The target is the Thoeris protein ThsB TIR-like domain-containing protein, a bacterial protein.

Target sequence: MARKVFVSYSHRLDQQAADDFRKIFADERDVFIDKSIREDIGDLQAESIKARLSSLIKDSTVTVVLIGQETGGRSWVDWEIYHSLRKSYGNTRNGLLGIKIPDKNPCIPERLLDNIPNMGLIIDWPRDYRTLENAIEKAYQKSIYGTPNLSRPLRQRNSYR

Starting nanobody, the first best design so far, with residues numbered in order along the chain: QVQLVESGGGVVQAGGSLRLSCAASGSIFPNNLVAWYRQAPGNVRRLVAAIPGGGGSGNYEDSVRGRFTISRDNAENTVSLQMNSLKPEDTAIYYCNVDYFSPEDGYTKDSWGQGTQVTVSS

Co-folded model of the target and the binder:
Amino acid sequence: MARKVFVSYSHRLDQQAADDFRKIFADERDVFIDKSIREDIGDLQAESIKARLSSLIKDSTVTVVLIGQETGGRSWVDWEIYHSLRKSYGNTRNGLLGIKIPDKNPCIPERLLDNIPNMGLIIDWPRDYRTLENAIEKAYQKSIYGTPNLSRPLRQRNSYR
Amino acid sequence: QVQLVESGGGVVQAGGSLRLSCAASGSIFPNNLVAWYRQAPGNVRRLVAAIPGGGGSGNYEDSVRGRFTISRDNAENTVSLQMNSLKPEDTAIYYCNVDYFSPEDGYTKDSWGQGTQVTVSS
């Protein structure tokens, strides 16, 4: 059974990489079940966005972070990792899998680095489906047996570099 | 590259005990998650116990909780798995694993030992 995955990325710069990732690995090959928002939510208020994202993260077991050149500066990416690592009412925490987007200078989120290797791993863009499946499963196992580092305060705003 | 060497496997009667040890080249264990996995014949390799870096407590899969204890000895650069009340279903090859982030390469690497056989006879 494919693991349920939430995909986190910089919507500003990395939408094409997210689309490619889903089409190559999820939609055509059934490597994982994508639990991310696919619809436009630009008209929603921040609290409605948070409620929706919390529900999607709750229904997943692994959070995949696609790492491009601004990813570590994005407040929504930080928020998504923050809540992936915490039990809320009815939730289990997610394992973390960072994937570096090809041909970009990666800006790795600090919260992701805080939790590697205890709650997850970082890989290059996978060359084949088996590599990705194995990485997702390893991230899931770390969610069960690892200990999260919860000390970093939530990012208040985006930074651009 | 980190090299890992397991020891302590063997044949034991049900109800008995074994202590597995994993030694590493270099001082990698204090700061990194170290795990024991096992693989029974015809099955996939599965995590048994893990001890996170930075002084965290061991965590265990349900079937071994209360019977197995993972511990770290930073002075000896070893991680051990004390296995008590062994059952025939514990029969497997046991592997030591360490994951570490390589800042130079920008990705997580792992190292595995060669494995040590544990056989529990009834």
């Amino acid at each position: 059974m494919a693991r349920k995955v939430f995909v986190s990325y910089s919507h500003r710069l990395d939408q094409q990489a997210a689309d490619d990732f889903r089409k190559i690995f999820a939609d055509e090959r059934d490597v994982f079940i994508d639990k991310s928002i696919r619809e436009d939510i630009g008209d929603l208020q921040a609290e409605s966005i948070k409620a929706r994202l919390s529900s999607l993260i709750k229904d997943s077991t692994v959070t995949v972070v696609l790492i491009g050149q601004e990813t570590g500066g994005r407040s929504w990416v930080d928020w998504e990792i923050y809540h992936s690592l915490r039990k809320s009412y009815g939730n289990t925490r997610n394992g973390l899998l960072g994937i570096k987007i090809p041909d970009k200078n990666p800006c790795i989120p600090e919260r992701l680095l805080d939790n590697i290797p205890n709650m997850g791993l970082i890989i290059d863009w996978p060359r084949d489906y088996r590599t990705l499946e194995n990485a997702i499963e390893k991230a899931y196992q770390k969610s069960i047996y690892g200990t999260p580092n919860l000390s970093r305060p939530l990012r208040q705003r985006n930074s651009y570099r | 590259q980190v090299q890992l060497v397991e020891s302590g496997g063997g044949v034991v009667q049900a109800g008995g005990s074994l202590r597995l040890s994993c030694a590493a080249s270099g001082s990698i264990f204090p700061n990194n998650l170290v795990a024991w996995y096992r693989q029974a014949p015809g099955n996939v390799r599965r995590l048994v116990a893990a001890i996170p870096g930075g002084g965290g407590s061991g965590n265990y899969e349900d079937s071994v909780r209360g019977r197995f204890t993972i511990s770290r000895d930073n002075a000896e650069n070893t991680v051990s798995l004390q296995m008590n009340s062994l059952k025939p279903e514990d029969t497997a090859i046991y592997y030591c694993n360490v994951d570490y982030f390589s800042p130079e390469d920008g990705y997580t690497k792992d190292s595995w030992g060669q494995g040590t056989q544990v056989t529990v006879s009834s």

Every structure and every verdict on binding below is computed, not measured, and any of them may be mistaken.

What happens when D105Y places a large aromatic residue in the nanobody's third binding loop, CDR3, where a small acid stood?

Result: D105Y brings a predicted loss, so the starting design remains the best design so far. In that design, the backbone of the binder's Asp105 hydrogen-bonds to the target's Lys100. In the mutant, the model cannot settle where Tyr105 goes, so no replacement contact can be read with trust. One likely reason is size, since Tyr is much bulkier than Asp.

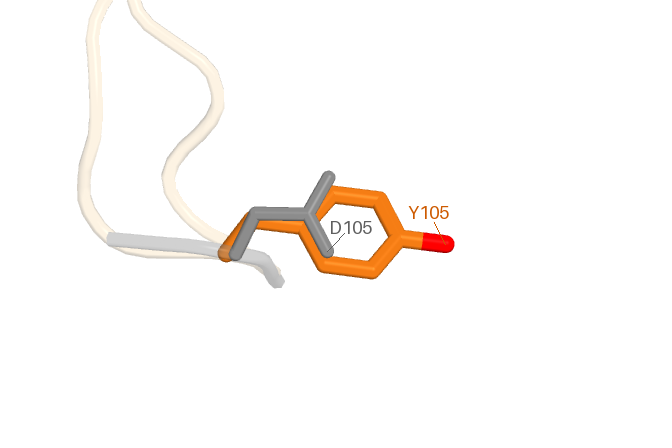
Close-up of D105Y, with the old side chain in gray and the new one in orange; target residues would be blue, but none is close enough to be drawn. The close-ups each come from a single predicted structure, whose polar contacts are dashed; the discussion ignores those that don't recur across predictions.

Another CDR3 position is Thr108. If T108N exchanges it for Asn, also polar and uncharged, how does the mutant compare with the best design so far?

Result: T108N causes a large predicted loss and is dropped. Thr108 does several jobs in the best design so far: it rests against the target's Leu121, its backbone pairs with the backbone of Ile122, and its side chain also hydrogen-bonds to that backbone. Asn108 has no placement the model trusts. Asn is larger and more polar than Thr, which probably suits a spot beside Leu121 less well.

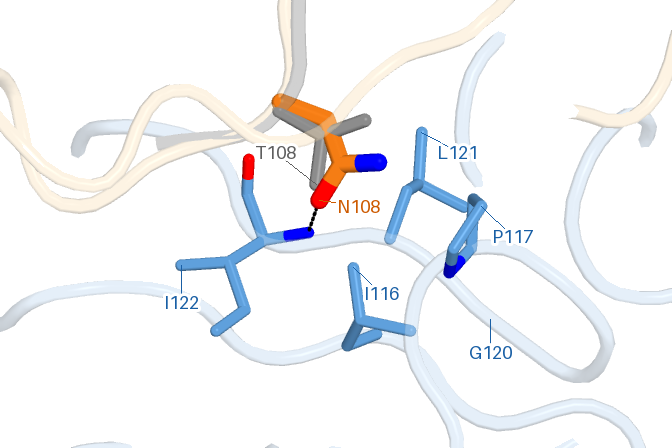
Close-up of T108N, with the target's Ile116, Pro117, Gly120, Leu121 and Ile122.

Now two swaps come together, N32D + S57E, one in CDR1 and one in CDR2. Each puts an acid where a neutral polar residue was. Does the pair help or hurt?

Result: N32D + S57E gives a predicted gain, and both swaps are carried forward. Neither new acid makes a steady contact with the target; Asn32 had only grazed Pro117, and Ser57 had touched nothing reliably. The visible changes are in their neighbors: the binder's Leu33 now lies against Pro117 and Lys142, and the backbone of Gly53 hydrogen-bonds to Asn118. The added negative charge may favor a surface that carries lysines, but the two swaps were never tried apart, so neither can claim the credit.

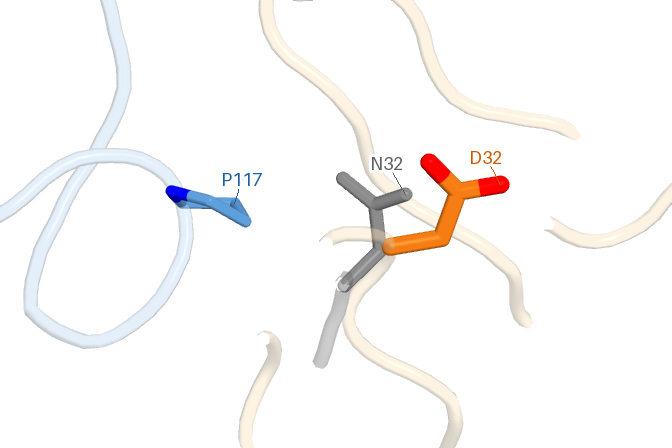
Close-up of N32D, with the target's Pro117.

Pro52 sits in CDR2. What does trimming it to a small Ala, P52A, do to the best design so far?

Result: a large predicted loss follows P52A, and Pro52 stays. Before the swap, Pro52 makes only a slight contact with the target's Asn118; afterwards, Ala52 cannot be placed with confidence. Losing so light a touch does not explain so large a drop, and the contacts offer no better answer.

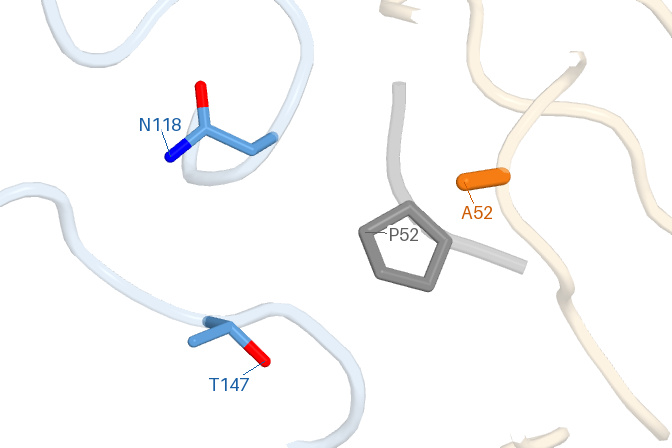
Close-up of P52A, with the target's Asn118 and Thr147.

Y107F, in CDR3, removes a single hydroxyl group and keeps the aromatic ring. Is that hydroxyl needed?

Result: Y107F makes no real predicted difference, so the best design so far is unchanged. Tyr107 lies against the target's Ile122 and Ile123, while Phe107 keeps only the contact with Ile122. The hydroxyl seems to matter little here, perhaps because the neighboring isoleucines are nonpolar.

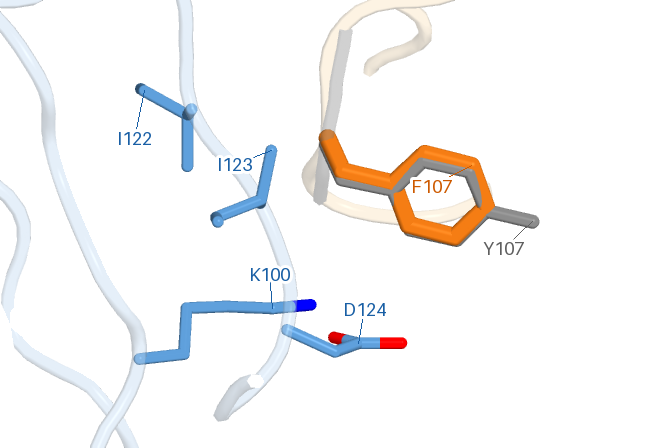
Close-up of Y107F, with the target's Lys100, Ile122, Ile123 and Asp124.

Asp and Glu carry the same charge, but Glu is longer. What does that extra length do at position 99 of CDR3, in the mutant D99E?

Result: D99E earns a predicted gain and joins the best design so far. Asp99 already forms salt bridges with the target's Lys138 and Lys142. Glu99 keeps both and also reaches Pro117, which its greater length probably allows. Elsewhere, the binder's Pro52 now meets Thr147, though Leu33 gives up its contact with Lys142.

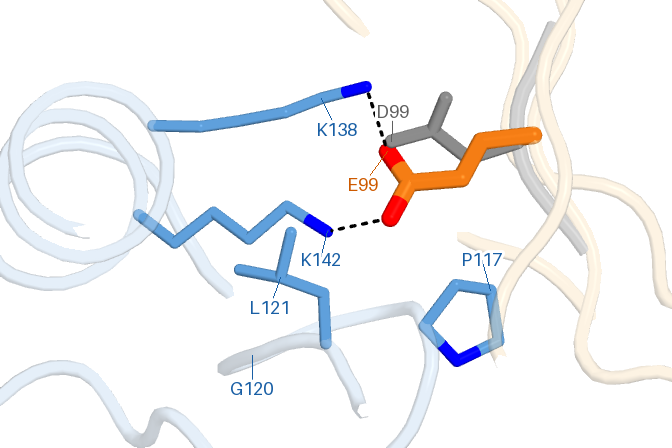
Close-up of D99E, with the target's Pro117, Gly120, Leu121, Lys138 and Lys142.

The next mutant pairs N31D in CDR1 with G106Y in CDR3, adding an acid and a large aromatic ring. How does N31D + G106Y fare?

Result: N31D + G106Y suffers a large predicted loss, and neither swap is kept. Asp31 only grazes the target's Pro117, just as Asn31 did. Tyr106 retains the backbone hydrogen bond that Gly106 made to Lys100, and adds contacts with the target's Pro106 and Ile108. Meanwhile, Pro52 loses Thr147 and Tyr107 loses Ile122. The bulk of Tyr106 may disturb these neighbors, but the swaps came together and the blame cannot be divided.

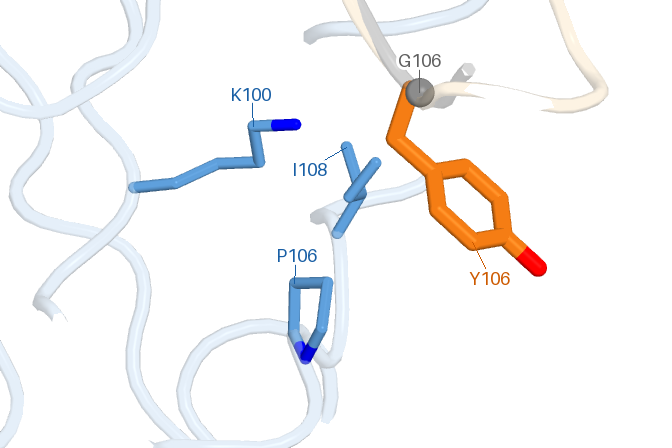
Close-up of G106Y, with the target's Lys100, Pro106 and Ile108.

What if aromatic rings go into two loops at once, with P52Y in CDR2 and G106F in CDR3?

Result: P52Y + G106F is another large predicted loss, leaving the best design so far as it was. Pro52 had been resting against the target's Thr147, and the backbone of Gly106 had been bonded to Lys100. The model finds no trustworthy position for Tyr52 or Phe106. Both are far bulkier than what they replace, which may be the trouble, though this mutant cannot say which swap does the harm.

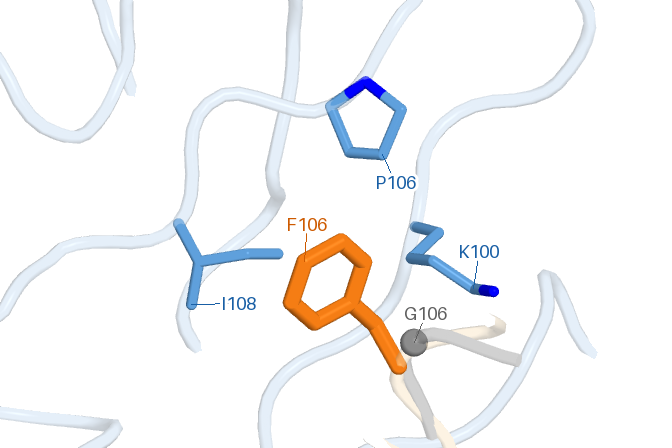
Close-up of G106F, with the target's Lys100, Pro106 and Ile108.

G106L tests position 106 alone, with a greasy side chain that has no ring. Does the best design so far benefit?

Result: G106L leaves the prediction about where it was, and Gly106 is retained. The backbone hydrogen bond to the target's Lys100 survives, and Leu106 adds contacts with Lys100 and Ile108. Those extra contacts bring no predicted benefit, and the contacts themselves do not show why.

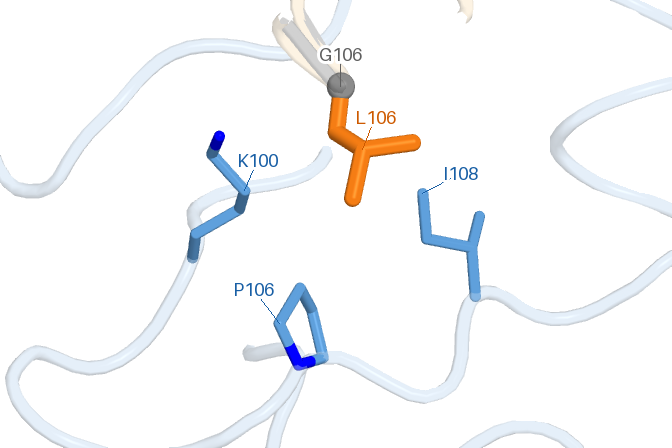
Close-up of G106L, with the target's Lys100, Pro106 and Ile108.

Back at position 107, Y107V replaces the whole aromatic ring with a small, branched, nonpolar side chain. Better, worse or the same?

Result: Y107V yields a predicted gain, and Val107 enters the best design so far. Val107 touches the same two target residues as Tyr107, Ile122 and Ile123. The backbone hydrogen bond from Gly106 to Lys100 disappears, yet the mutant still comes out ahead. A compact nonpolar side chain probably suits the two isoleucines well, with no ring required.

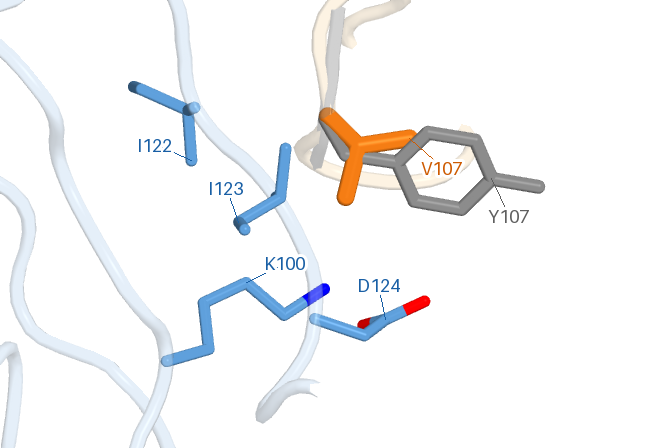
Close-up of Y107V, with the target's Lys100, Ile122, Ile123 and Asp124.

The following mutant, G53N + V107D, adds a polar side chain in CDR2 and an acid in CDR3. What is the outcome?

Result: G53N + V107D takes a large predicted loss and is set aside. Asn53 keeps the backbone hydrogen bond to the target's Asn118, adds another to the same residue and lies against Pro117. Asp107 still meets Ile122 but loses Ile123, and its negative charge sits close to that of the target's Asp124. New contacts also appear from Arg46, Leu47 and Gly106, so a longer contact list does not mean better predicted binding. Repulsion between the two acids is a likely cause, although G53N was not tested separately.

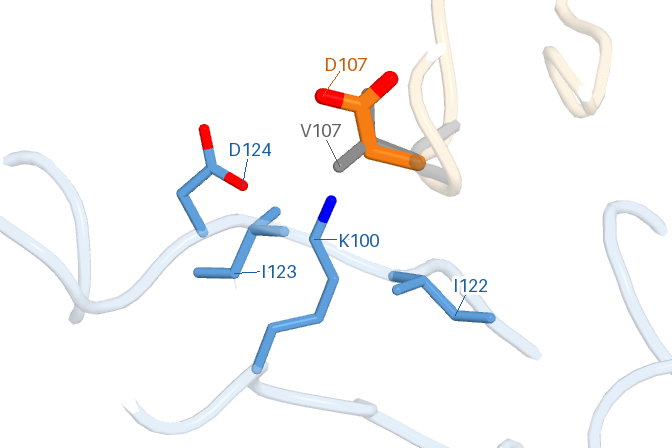
Close-up of V107D, with the target's Lys100, Ile122, Ile123 and Asp124.

Can a larger nonpolar residue, Ile, stand in for Pro52 in the mutant P52I?

Result: P52I produces a predicted loss, so Pro52 remains. Pro52 rests against the target's Thr147, whereas Ile52 merely brushes Asn118. Two hydrogen bonds vanish nearby, from the backbone of Gly53 to Asn118 and from Asn59 to Thr147. Phe101 gains a contact with Ile108, which evidently does not make up the difference. Being nonpolar is apparently not enough at this position.

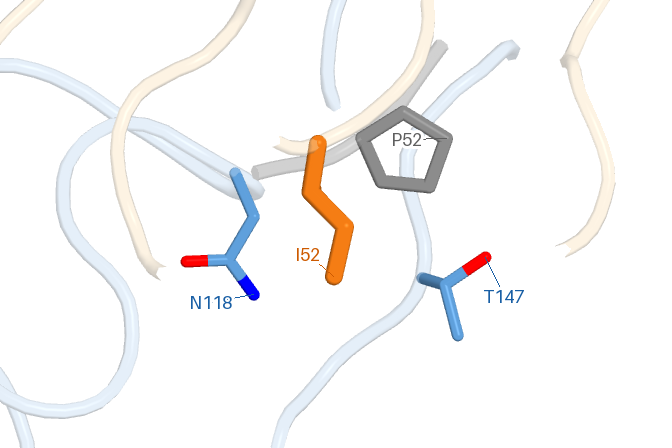
Close-up of P52I, with the target's Asn118 and Thr147.

T108E returns to position 108, this time with a longer side chain that carries a negative charge. How does it compare?

Result: for T108E the predicted loss is large, and Thr108 stays. The Thr had kept its contact with the target's Leu121 and its backbone and side-chain hydrogen bonds to Ile122. Glu108 has no reliable placement. Its size and charge probably fit poorly beside Leu121.

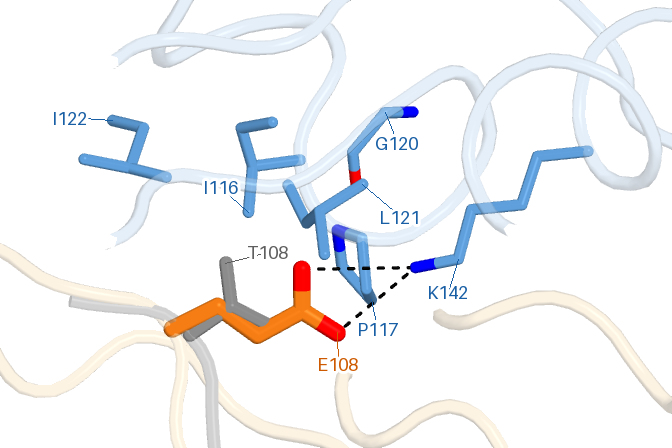
Close-up of T108E, with the target's Ile116, Pro117, Gly120, Leu121, Ile122 and Lys142.

In CDR1, N31L turns a polar side chain into a nonpolar one. Does the best design so far notice?

Result: N31L shows no meaningful predicted change, and Asn31 is kept. Both Asn31 and Leu31 do no more than graze the target's Pro117. With so little contact, the polarity of this side chain probably counts for little.

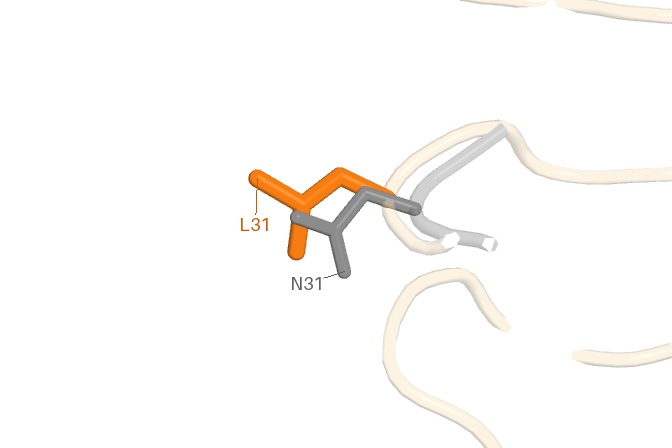
Close-up of N31L, with no target residue close enough to be drawn.

Phe101 sits in CDR3. Can Met, which is also nonpolar but has no ring, replace it in F101M?

Result: F101M incurs a large predicted loss, and Phe101 is kept. The Phe lies against the target's Leu113, Ile116 and Ile122; Met101 holds on to the first two but loses Ile122. The flat aromatic ring probably fills this greasy patch better than Met's slender chain.

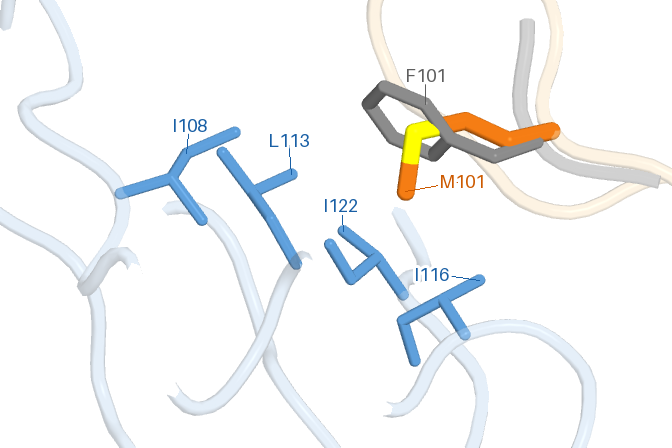
Close-up of F101M, with the target's Ile108, Leu113, Ile116 and Ile122.

The best design overall is therefore the starting nanobody with N32D + S57E + D99E + Y107V, a large predicted gain over the start: QVQLVESGGGVVQAGGSLRLSCAASGSIFPNDLVAWYRQAPGNVRRLVAAIPGGGGEGNYEDSVRGRFTISRDNAENTVSLQMNSLKPEDTAIYYCNVEYFSPEDGVTKDSWGQGTQVTVSS

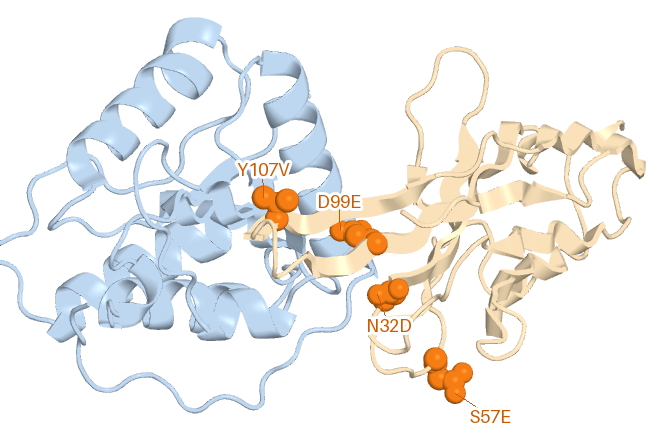
The whole final complex, with the target in pale blue, the binder in pale orange and the side chains that differ from the start as orange spheres.

What does this target want from a binder? The predictions favor a CDR3 that combines acids for the target's lysines with nonpolar side chains for its isoleucines and leucines. At position 99 they favor a long acid, Glu, bridging Lys138 and Lys142 while touching Pro117. Asp110 also bridges Lys138, but it was never varied. Position 101 calls for an aromatic ring against Leu113, Ile116 and Ile122. Position 107 favors compact, nonpolar Val; Tyr and Phe are about equal there, and an acid near Asp124 looks unwise, though it was tried only alongside G53N.

Thr108 is best left alone: both Asn and Glu bring large predicted losses. Asp105 is also worth keeping, at least in preference to Tyr. Gly106 tolerates Leu without benefit, while Tyr and Phe appeared only in paired mutants that did badly, so caution about rings there is reasonable but unproven.

In CDR2, the predictions favor Pro52 over Ala and Ile, and Tyr did badly in a pair. Acids at positions 32 and 57 help as a pair, for reasons the contacts leave open. Position 31 matters little when changed to Leu. Leu47 and Asn59 meet Tyr145, but neither was tested. Above all, added contacts are no guarantee of a better prediction: keep the charges matched, the greasy patch filled and Thr108 in place.